Biochemist: The target is a cyclophilin TM1367-like domain-containing protein from unclassified Alphaproteobacteria, and the binder is a nanobody. Numbering is sequential along each chain.

Target sequence: MSEKALIKTGHYNIEIDFLDTHTAKVIYSMLPIIGKVNFWGNEVYFYTDLKIKIEKEARQIVEKGEIAYWPQGDAIAIGYGPTPISINQEIRLASDCNIWATTEFDLELLNSLKEQQEIIITNEKNL

Starting nanobody: EVQLVESGGGLVQAGDSLRLSCTASGRIKDAVYVAWFRQAPGKEREFVSVISHILRSIDYADSVRGRFSISADSAKNTVYLQMNSLKPEDTAVYYCAVRIVLLDGPLDTEEDYDHWGQGTQVTVSS

How does it sit?

Structural biologist: All structures and binding outcomes here are computed, not measured. In CDR1, R27 and K29 form salt bridges with the target's E115, and R27 hydrogen-bonds to the backbone of target F39. D30 rests against the target's W40 and P84, its backbone hydrogen-bonded to W40.

In CDR2, the H53 and I54 backbones hydrogen-bond to the target's Y47, which R56 leans on. I54 and L55 meet target W70, and L55 also reaches target Q72. In CDR3, I100 and L102 contact the target's I85 and A94, respectively.

Biochemist: Suppose D30->Y and R56->V are introduced into the binder. What happens?

Structural biologist: Binding is predicted to weaken greatly. Both original residues lie against target aromatics, W40 and Y47, but this candidate cannot be placed reliably, so its new contacts are unknown.

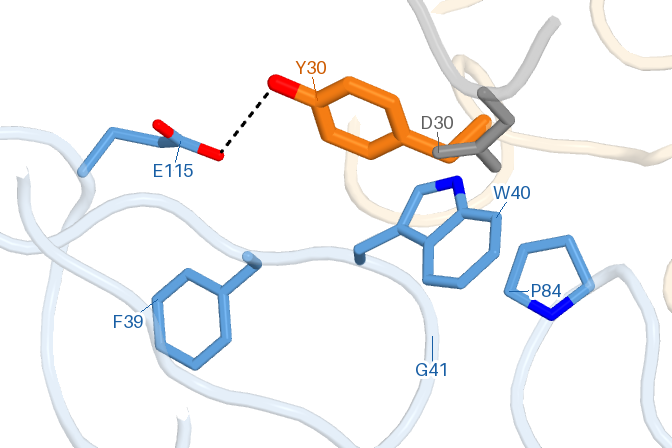
D30->Y near target F39, W40 and P84, with the old side chain gray, the new one orange and target residues blue. Here and below, any dashes link polar atoms that lie close in one sampled model; the discussion ignores those that don't recur across predictions.

Biochemist: Do L55->F and I100->L bring stronger binding than the starting design's?

Structural biologist: No, predicted binding falls sharply. The side chains that met the target's W70, Q72 and I85 stay hydrophobic, so shape may matter, though no dependable pose shows how.

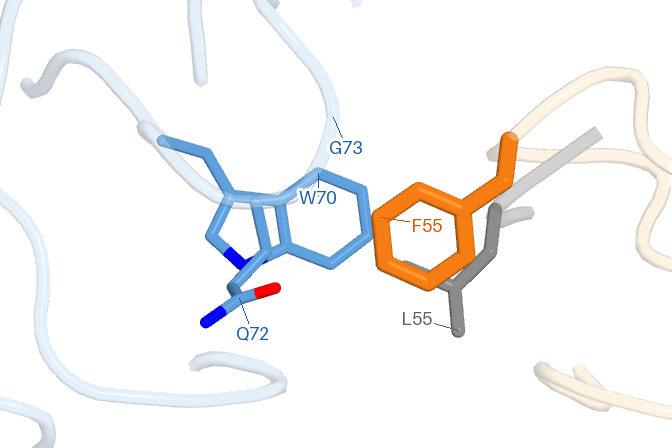
L55->F beside target W70, Q72 and G73.

Biochemist: What is the impact of I54->Q with R56->I?

Structural biologist: Computed binding strength drops steeply. A polar amide replaces the hydrocarbon against target W70, and a short, branched side chain replaces the arginine along target Y47. Where they settle is uncertain.

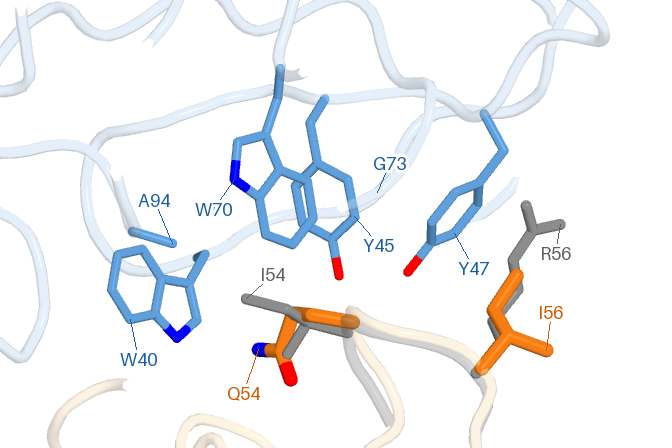
I54->Q and R56->I, overlaid on the earlier pose, near target Y45, Y47 and W70.

Biochemist: Imagine a candidate differing only by R27->K and D30->Y. How does its affinity compare?

Structural biologist: It is predicted to be much lower, with no trustworthy pose. Lysine keeps the charge that pairs with target E115, but may not also reach the target's F39 backbone as arginine's broader head does. D30->Y could equally be responsible.

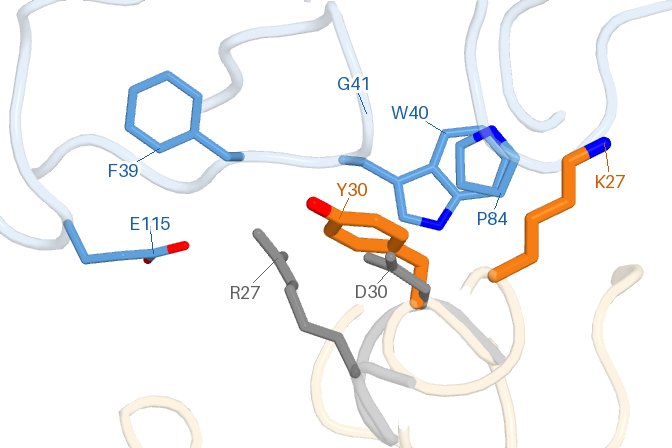
D30->Y and R27->K near target F39, W40, P84 and E115.

Biochemist: How do D30->E and R56->N change engagement with the target?

Structural biologist: They weaken modelled engagement considerably. The acid beside target W40 and P84 grows by a carbon, while the residue on target Y47 shortens and loses its charge. The resulting geometry is unresolved.

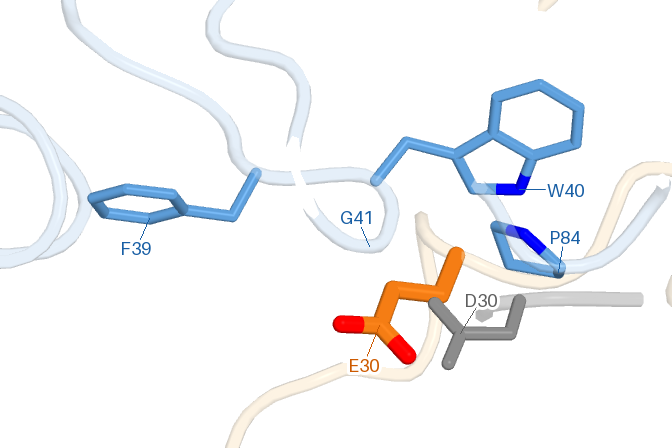
D30->E beside target W40, G41 and P84.

Biochemist: Do R27->T and L102->M make a better binder?

Structural biologist: No, a far worse one is predicted. Threonine cannot form a salt bridge with target E115, and methionine is more flexible than the leucine on target A94. Without a reliable pose, either is only a possible cause.

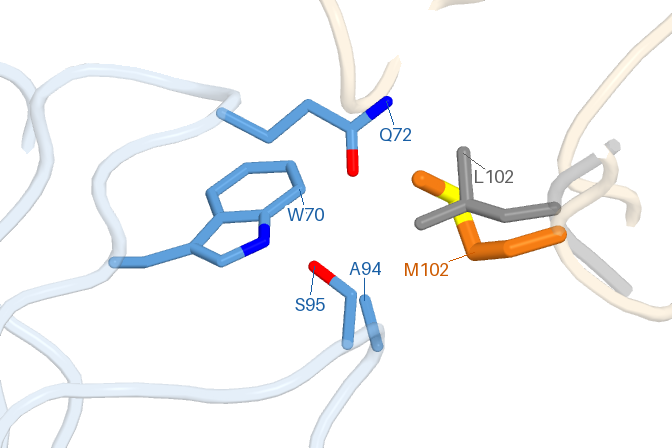
L102->M near target W70, Q72 and A94.

Biochemist: Suppose we introduce R27->S and R56->Y. What happens to binding?

Structural biologist: It is expected to weaken markedly, and the placement is uncertain. Both arginines go, so losing their contacts with the target's E115, F39 and Y47 may be costly. The starting design remains the current lead.

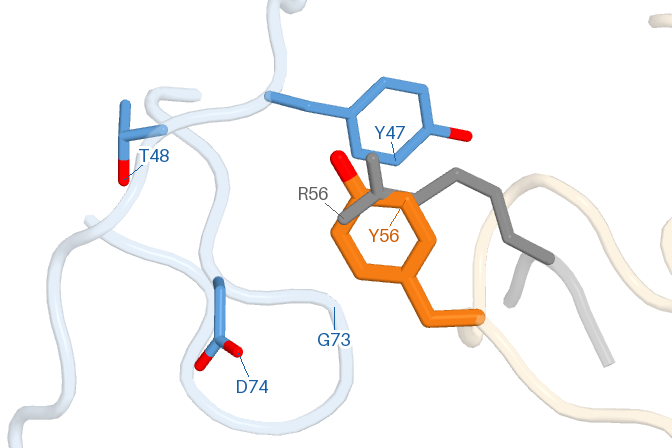
R56->Y near target Y47, G73 and D74.

Biochemist: Do I54->F and I100->Y give stronger binding than the current lead?

Structural biologist: Yes, much stronger binding is predicted, and both carry forward. Where I54 met the target's W70, F54 nestles among W40, Y45, W70 and A94, keeping its backbone bond to target Y47. Y100 trades target I85 for P84. Filling that aromatic pocket plausibly helps, though rings also pair well with proline, so neither mutation gets sole credit.

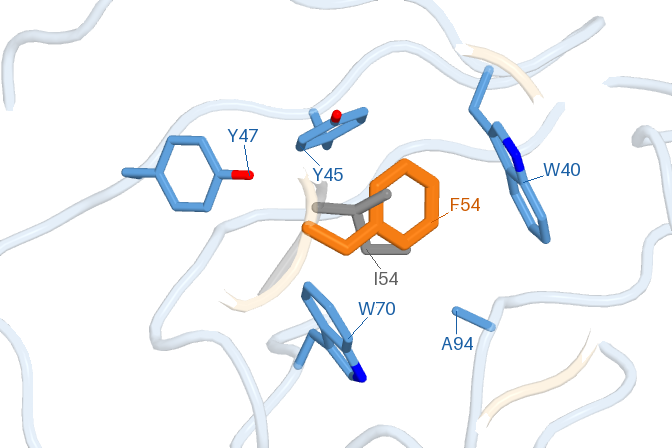
I54->F among target W40, Y45, Y47, W70 and A94.

Biochemist: What impact do R27->P and R56->S have on binding strength?

Structural biologist: They bring a large predicted decrease. R27 held the target's F39 and E115, and R56 lay along its Y47. Neither P27 nor S56 keeps a lasting contact, probably because both lack the reach.

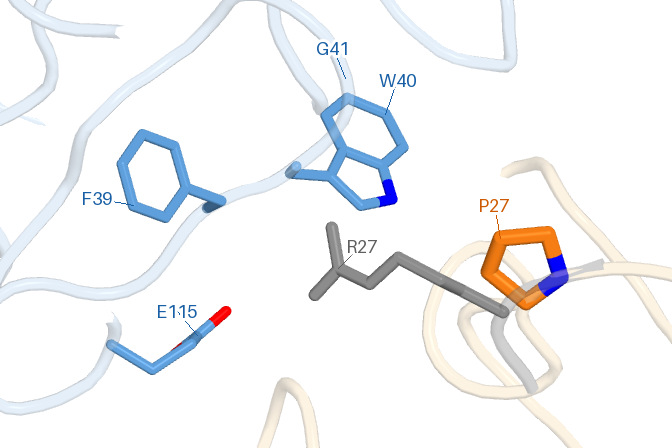
R27->P near target F39, W40 and E115.

Biochemist: Picture the current lead with only L55->S and D104->Q. How does affinity compare?

Structural biologist: Modelled affinity is far lower, with no settled pose. L55 covered target W70 and Q72, whereas D104 only grazed Q72, so I suspect the lost leucine, though the pair cannot establish that.

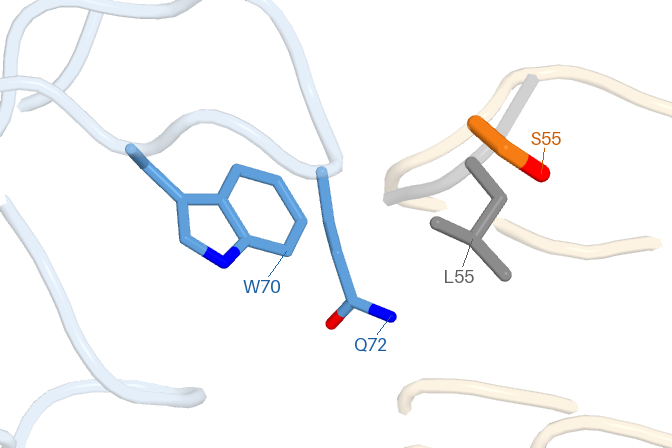
L55->S beside target W70 and Q72.

Biochemist: How would H53->L and Y100->S alter engagement?

Structural biologist: Predicted engagement weakens greatly. L53 retains the backbone bond to target Y47, but S100 gives up the tyrosine's contact with target P84 and merely brushes W40 and I85. That lost packing is a plausible cause.

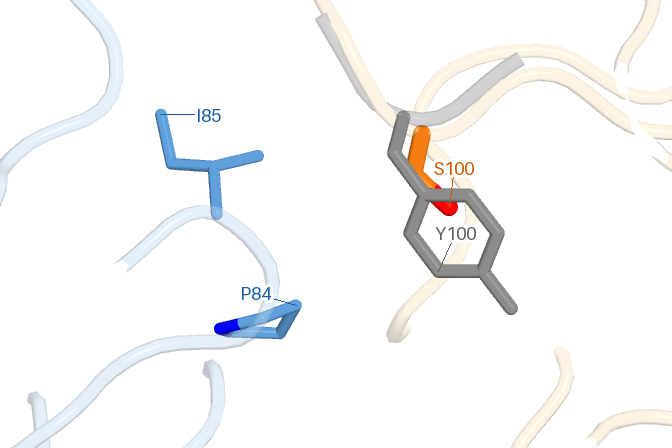
Y100->S beside target P84 and I85.

Biochemist: Do D30->N and Y100->D improve the binder?

Structural biologist: No, it is computed to be much worse. N30 keeps its backbone bond to target W40 and its contact with P84, but no longer rests against W40. D100 leaves target P84 and just skims I85. A new contact between binder L102 and target Q72 apparently cannot compensate.

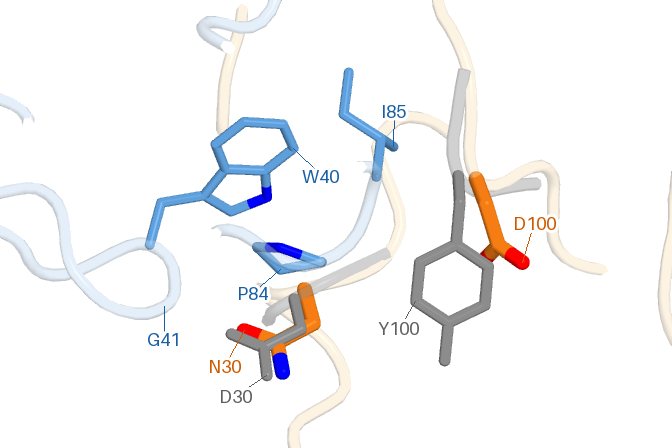
D30->N and Y100->D near target W40, P84 and I85.

Biochemist: Suppose H53->I and F54->W go in. What follows?

Structural biologist: Predicted binding weakens severely. Tryptophan may be too broad for phenylalanine's place among the target's W40, Y45 and W70, or isoleucine may disturb the backbone bond to target Y47. No credible pose distinguishes these ideas.

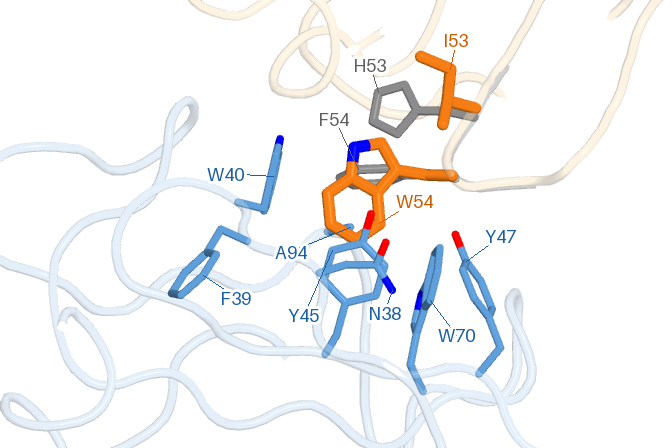
F54->W and H53->I, overlaid on the earlier pose, near target W40, Y45, Y47 and W70.

Biochemist: Do K29->E and F54->K bring stronger binding than the current lead?

Structural biologist: Yes, stronger binding is predicted, and this candidate becomes the current lead. K54 keeps phenylalanine's contacts and adds a salt bridge with the target's E43. Lysine seems suited here because its carbon chain can lie against rings while its tip reaches the acid. E29 loses the hydrogen bond to target N38 and the bridge to E115, only grazing target W40, which binder V32 now contacts. The gain may therefore come despite E29.

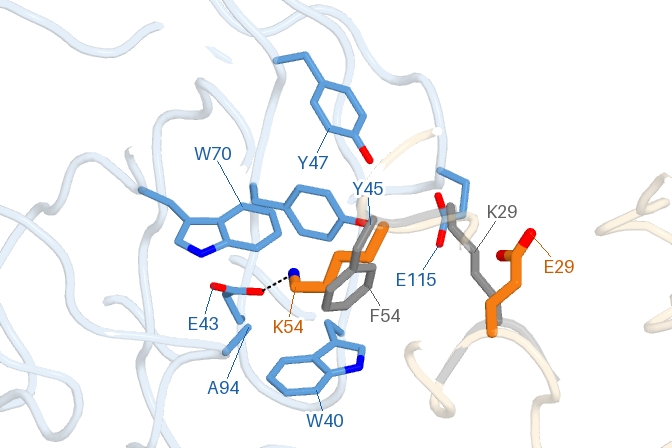
F54->K and K29->E near target W40, E43, Y45, W70 and E115.

Biochemist: What is the effect of R27->K with H53->P?

Structural biologist: Computed binding strength decreases sharply, and the pose is uncertain. Proline lacks an amide hydrogen and constrains the backbone that bonded to target Y47, while lysine may not reproduce arginine's hold on target F39 and E115.

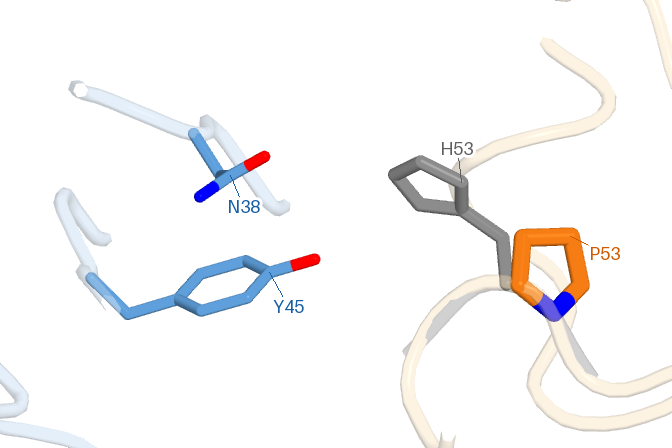
H53->P, overlaid on the earlier pose, near target N38 and Y45.

Biochemist: Imagine changing only H53->V and R56->F. How does affinity compare?

Structural biologist: Expected affinity is much lower. Both original residues engage target Y47. Valine could in principle keep a backbone bond and phenylalanine could stack, but with no firm placement, contacts don't explain the loss.

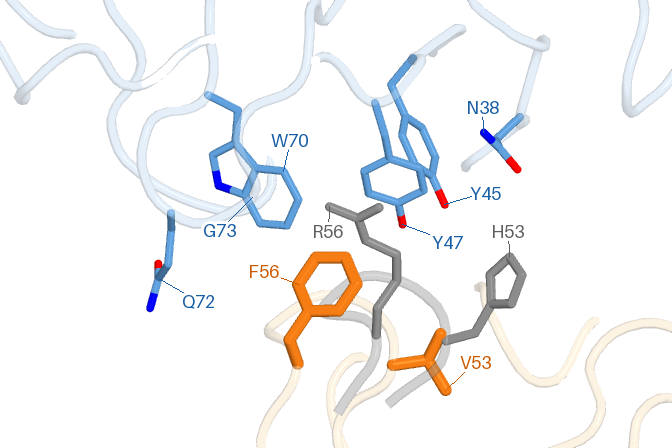
R56->F and H53->V near target Y45, Y47 and G73.

Biochemist: How do D30->E and L102->N affect engagement?

Structural biologist: Modelled engagement becomes far weaker, without a dependable pose. Asparagine may suit the target's nonpolar A94 less than leucine does, and the longer acid may fit poorly by target W40 and P84.

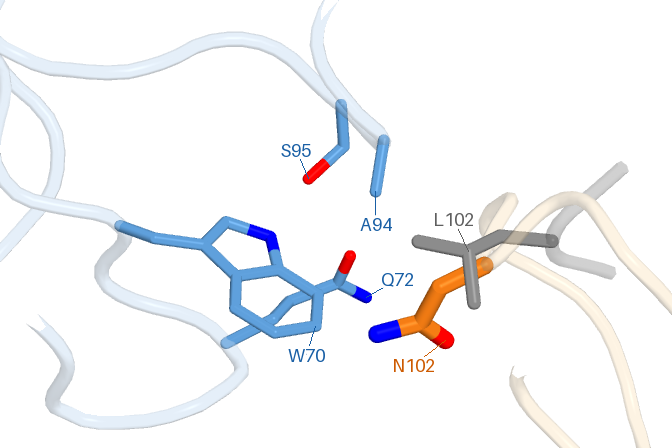
L102->N near target Q72, A94 and S95.

Biochemist: Do D30->W and L102->I make a better binder?

Structural biologist: Yes, the prediction improves, and both are kept. W30 retains aspartate's backbone bond to target W40 and contact with P84, while spreading over the target's F39, W40 and G41. It also hydrogen-bonds to the F39 backbone, which binder R27 stops doing. I102 holds target A94 and adds Q72, and binder R56 gains a hydrogen bond to the target's G73 backbone. Either mutation could contribute through broader packing.

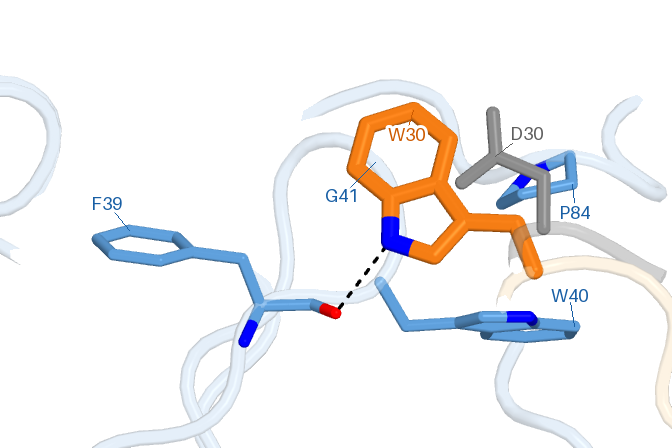
D30->W beside target F39, W40, G41 and P84.

Biochemist: Which design is best overall?

Structural biologist: That one, predicted to bind far better than the start. It carries K29->E, D30->W, I54->K, I100->Y and L102->I.

Final sequence: EVQLVESGGGLVQAGDSLRLSCTASGRIEWAVYVAWFRQAPGKEREFVSVISHKLRSIDYADSVRGRFSISADSAKNTVYLQMNSLKPEDTAVYYCAVRYVILDGPLDTEEDYDHWGQGTQVTVSS

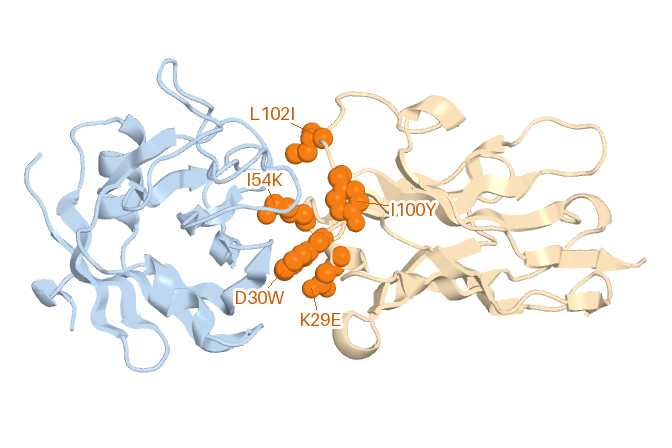
The final complex, with the target pale blue, the binder pale orange and side chains that differ from the start as orange spheres.

Biochemist: So what does this target want from a binder?

Structural biologist: The predictions favor covering its aromatic surface with side chains that can also make polar bonds. At binder position 54, that means lysine, lying among the target's W40, Y45 and W70 and reaching E43. At 30, it means tryptophan, spanning target F39 to G41 and P84. They also favor tyrosine at 100 against target P84, and branched hydrophobic residues at 55 and 102.

They favor keeping R27 for target E115, and H53 and R56 for target Y47, since every candidate changing them fares much worse. Small polar residues at 55, 100 or 102 look best avoided, and E29 is doubtful because it sits near the like charge of target E115. All mutations come in pairs, so each single-position preference remains an inference.